User: Which surface of the target does this minibinder cover? The target is a transcription regulator AsnC/Lrp ligand binding domain-containing protein.

Target sequence: MAEAYVLVNCELGAEDEIIAGLKQIEHVKEVHGTFGAYDIIAKVEAESADKLREAITWKIRKMDKIRSTLTLTVVEGQGE

Starting binder: RDPVKVMMRRMGMRPERAAVESDDHDPNGLAYVATRRVGKRITEFAFIFNKRTNIVLLAPVEPGAVWIRIRLQ

Computed backbone of the complex, before any changes:
């Protein structure tokens, strides 16, 4: 299993719409609205690193009204 | 010394693992997932550190989290 956290900034007022859309994506396991530097944190899991990247690139990043994303990919070992 | 990990430990957190892959962000960015255990509850935290600015952004991975901005010096 591969895991990542996708941090999302969206257009003002689009948070609920994007949260709802993210919850429809198969590989997205948790979606949380947040305040401050980012508007949303999404936890994403997939069978492999390739499947994980595909879900993020083609399903999440293509959603309308997303201004930017940052992906934190979980890896074994030290966090450097 | 890793000042972000020192800060994490002072906050009662244990560093975990994460690598930052940014589509449009600074390649000097480092990211961590850390945990804090209070009793039986474990909370995950996302940390984003920019080595160029010395700014740390952190939030718990939970509904309604508030991102905190800290400048390290």

Advisor: It covers a largely hydrophobic face formed by the target's strands, including Y5, L7, I41, L70 and L72. The binder's first strand makes backbone hydrogen bonds with target T71 and T73, while a binder loop pairs with target G33 and F35 and rests W67 against the surrounding residues. All structures and outcomes here are computed predictions, untested by experiment.

User: What does G29L do to the binder?

Advisor: This mutant is predicted to bind better and becomes the incumbent, the best design so far, on which the next mutation is made. Position 29, in the second strand, has no lasting contact with the target as glycine or leucine, so contacts don't explain the gain. Leucine may steady the strand, since glycine is very flexible.

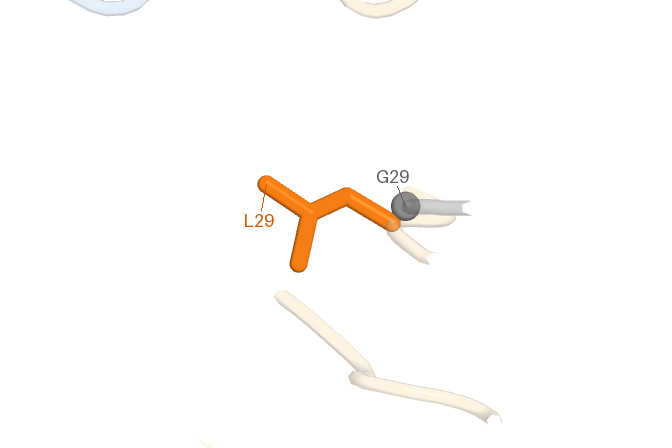
G29L, with the old side chain in gray and the new in orange; target residues, blue in close-ups, are too distant to appear here. Each close-up shows one of several predicted models, with close polar atoms joined by dashes; the text goes by what most predictions agree on, which may be fewer bonds.

User: And A46V, in the third strand?

Advisor: A46V is predicted to stabilize the complex, so it joins G29L. Alanine only grazes target L72, whereas valine packs against target Y5. The binder's V20 and S22 also gain backbone hydrogen bonds to target T73 and T71. Valine's branched, nonpolar side chain suits a strand and probably fills space beside the aromatic ring.

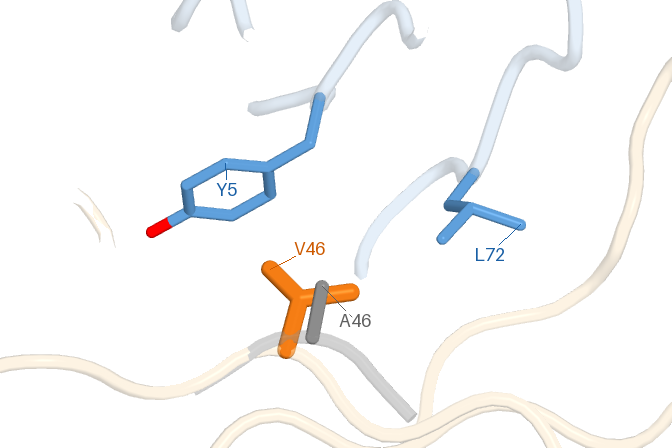
A46V beside target Y5 and L72.

User: How does V61A fare?

Advisor: It is predicted to bind worse, and the incumbent keeps V61. This loop valine rests on target Y5. Alanine gives that up and makes a backbone hydrogen bond to target H32, while the first strand loses the bond from V20 to target T73. The new bond apparently cannot make up for the losses.

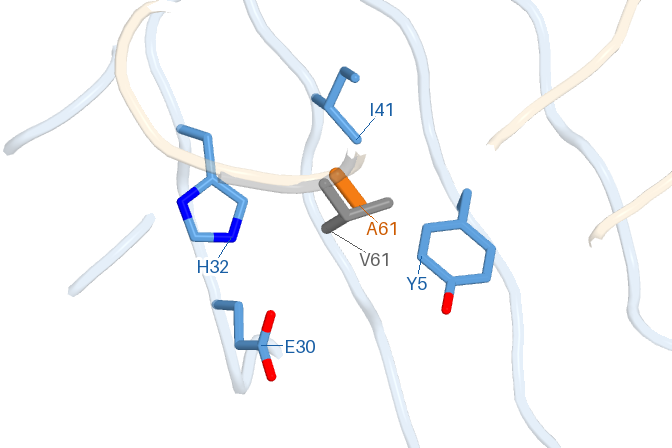
V61A with target Y5, E30, H32 and I41.

User: What about F47A?

Advisor: The mutant is predicted to bind far better and takes over as the incumbent. The third-strand phenylalanine has no persistent target contact, and alanine merely brushes target L72. The larger changes are in the binder's first strand: A19 gains a backbone hydrogen bond to target T73, V20 meets target L70, and E21 forms a salt bridge with target R53, while R17 and A18 lose contacts. Removing the bulky ring may let that strand settle differently.

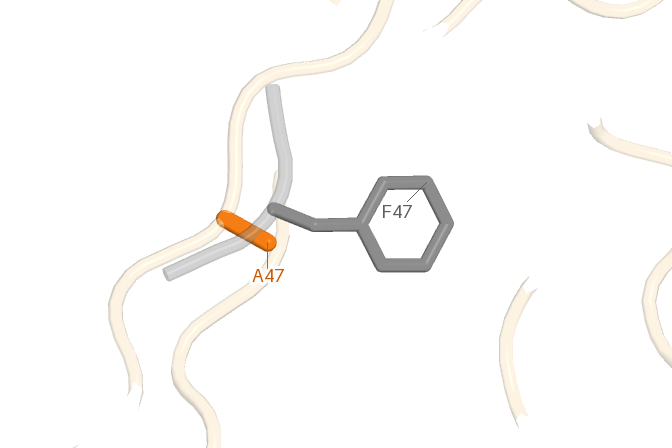
F47A, with no target residue near enough to draw.

User: What happens with E16R?

Advisor: Predicted binding is about the same, so E16 stays. In the first strand, glutamate makes no regular contact, and arginine only skims target V74, Q78 and G79. The position seems too peripheral for a charge reversal to matter.

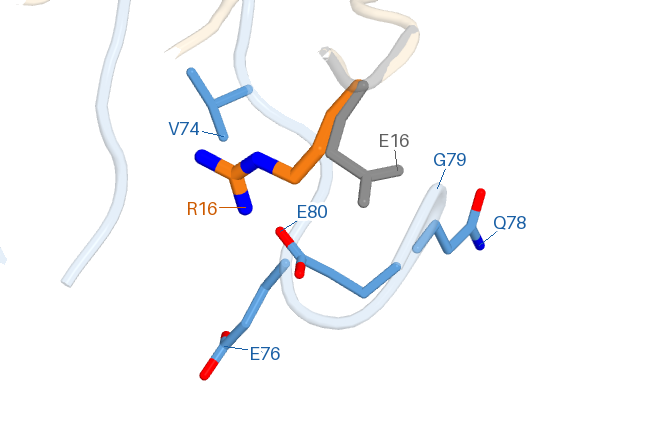
E16R with target V74, E76, Q78, G79 and E80.

User: And A59Y, in the fourth strand?

Advisor: It is predicted to destabilize the complex greatly and is dropped. Alanine lightly touches target I41, and tyrosine presses against both T34 and I41. However, binder G64 and A65 lose their backbone hydrogen bonds to target G33 and F35. The large ring probably pushes the loop away from its pairing partner.

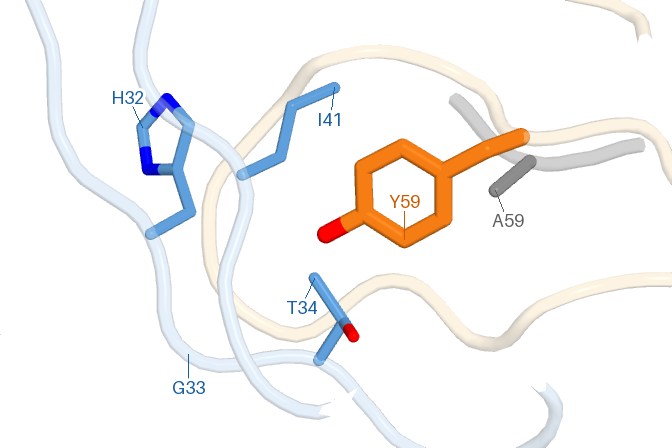
A59Y among target H32, G33, T34 and I41.

User: What does I48V do?

Advisor: The complex is predicted to be about as stable as before, and the incumbent stands. From the third strand, isoleucine reaches target L7, L70 and L72. The shorter valine keeps L70 and L72, which appears to be enough, although binder E21 also loses its salt bridge to target R53.

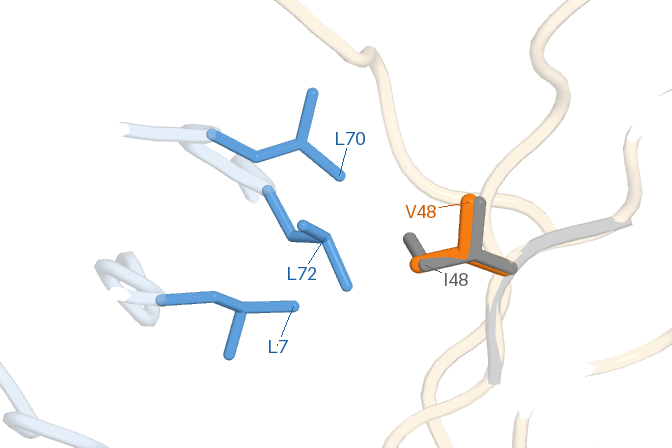
I48V with target L7, L70 and L72.

User: How about P63A?

Advisor: It makes no real difference to predicted binding and isn't kept. The loop proline leans on target H32, whereas alanine hydrogen bonds to that residue through the backbone. One interaction may offset the other.

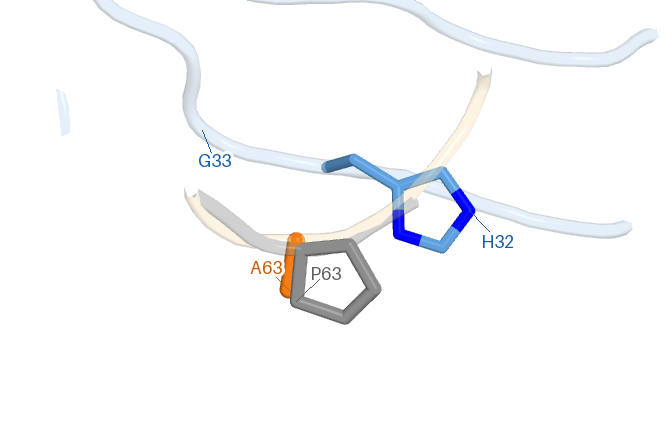
P63A next to target H32 and G33.

User: What comes of V46E?

Advisor: This mutant is predicted to bind far worse, so valine remains. In the incumbent, V46 sits against target Y5 and L72, but glutamate retains only L72. Besides losing the ring contact, it likely pays heavily for taking a charged group out of water and into a nonpolar patch.

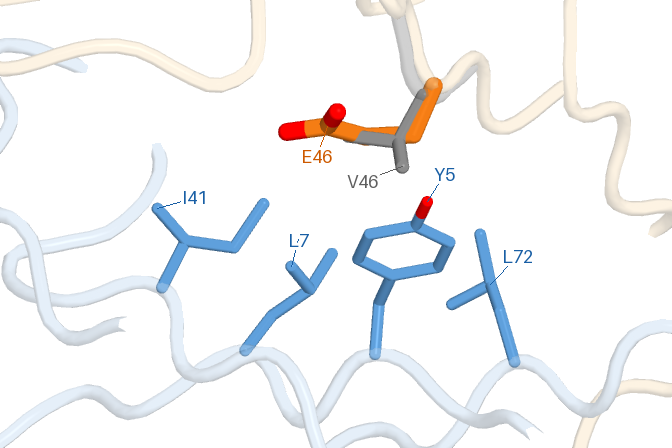
V46E with target Y5, L7, I41 and L72.

User: And A31W, in the second strand?

Advisor: A large destabilization of the complex is predicted, and the incumbent keeps alanine. Both side chains contact target L72. With tryptophan, though, binder V20 loses its packing on target L70, E21 its salt bridge to R53, and D23 its packing on S68. There seems to be too little room for the ring without displacing the neighbouring binder segment.

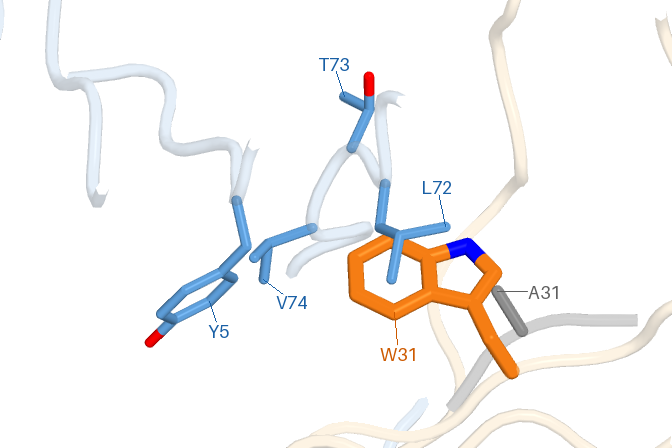
A31W with target Y5, L72, T73 and V74.

User: How does E16K compare with the incumbent?

Advisor: The two are predicted to bind about equally, so nothing changes. Glutamate has no settled partner, and lysine makes only glancing contact with target V74, G79 and E80. Like arginine, it forms no salt bridge.

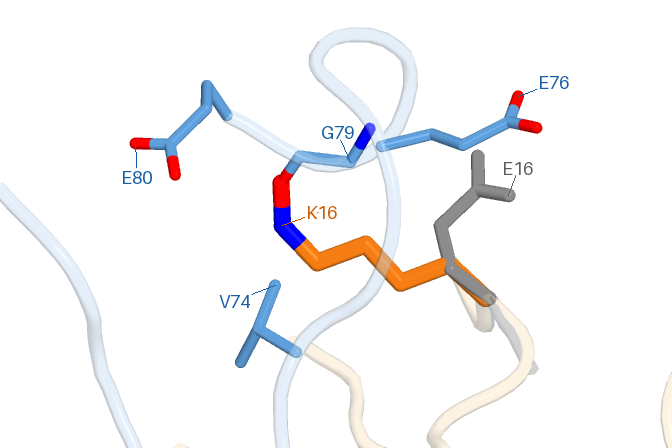
E16K with target V74, E76, G79 and E80.

User: What about E62Y?

Advisor: Predicted stability holds level, and E62 is retained. This loop glutamate barely reaches target H32 and G33, and tyrosine adds just a faint touch on T34. An aromatic ring presumably offers little without a surface to lie against.

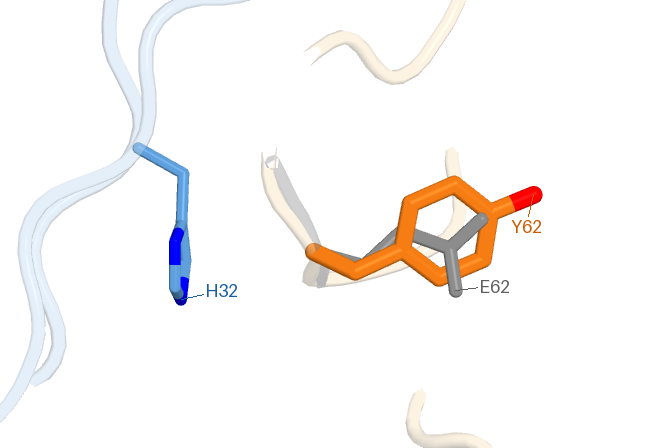
E62Y near target H32.

User: What is the effect of V33I?

Advisor: The mutant is predicted to bind much like the incumbent and is set aside. The second-strand valine already covers target Y5 and V74. Isoleucine extends to L72 as well, while the salt bridge from binder E21 to target R53 disappears. Either branched hydrophobic residue seems to fit.

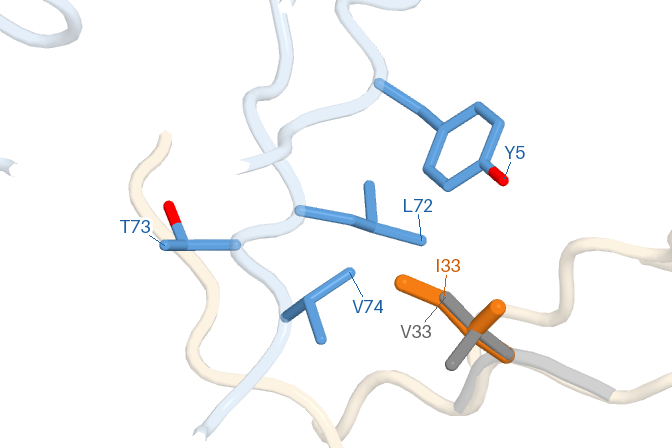
V33I with target Y5, L72, T73 and V74.

User: And E44A?

Advisor: Little change in binding is predicted, so glutamate stays. From the third strand, it hydrogen bonds to target Y5 and forms a salt bridge with K43, but also lies near the target's negative E30. Alanine only grazes Y5, and binder E21 loses its bridge to R53. Relief from charge repulsion may balance the lost polar bonds.

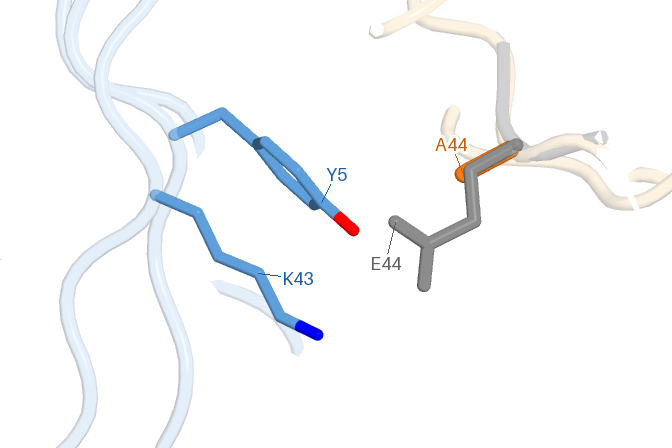
E44A beside target Y5 and K43.

User: What does E16N do?

Advisor: It is predicted neither to stabilize nor to destabilize the complex appreciably, and isn't carried forward. Unlike glutamate, asparagine hydrogen bonds to the backbone of target G79. A bond so near the end of the target chain, probably exposed and mobile, may be worth little.

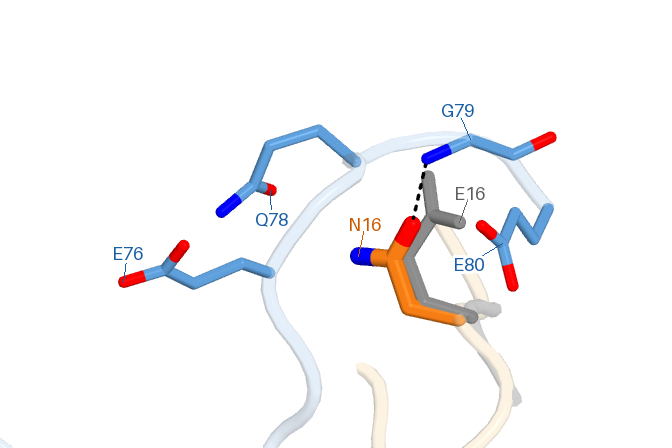
E16N with target E76, Q78, G79 and E80.

User: How does P63Q fare?

Advisor: Predicted binding is essentially unchanged, leaving proline in place. Glutamine trades proline's packing on target H32 for a backbone hydrogen bond there, and both touches G33 and bonds to its backbone. As with alanine, the new interactions may simply replace the old.

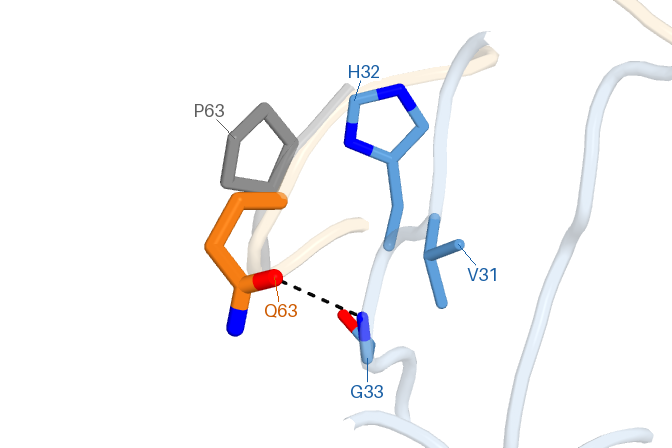
P63Q with target V31, H32 and G33.

User: Which design comes out best overall?

Advisor: G29L+A46V+F47A leads the series. It is predicted to bind far better than the start, with a confidently modelled interface.

Its sequence: RDPVKVMMRRMGMRPERAAVESDDHDPNLLAYVATRRVGKRITEFVAIFNKRTNIVLLAPVEPGAVWIRIRLQ

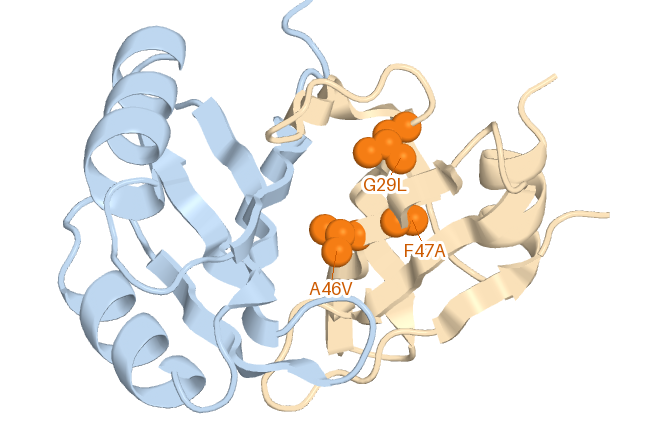
The whole final complex, with the target in pale blue, the binder in pale orange and the side chains changed by G29L+A46V+F47A as orange spheres.

User: What does this target want from a binder?

Advisor: The predictions favor a closely fitted nonpolar centre flanked by backbone pairing. Binder V46 and V61 meet target Y5, and both do better than alanine. Valine or isoleucine serves at 33 and 48, while position 31, over target L72, and position 59, near I41, favor alanine over the large aromatics tried. Leucine at 29 and alanine at 47 are also favored, probably through the binder's own shape.

On one flank, binder A19 and E21 pair with target T73 and T71, and the acidic E21 and D23 meet target R61. On the other, binder G64, A65 and W67 pair with target G33 and F35, with the tryptophan packing broadly around target F35 to Y38. No mutant tests these binder residues directly.

The substitutions at 16, 44, 62 and 63 offer no predicted gain, even when they add hydrogen bonds. What the predictions argue against is shrinking V61, placing a negative charge at 46, or putting bulky rings at 31 or 59, where they cost contacts along the flanks.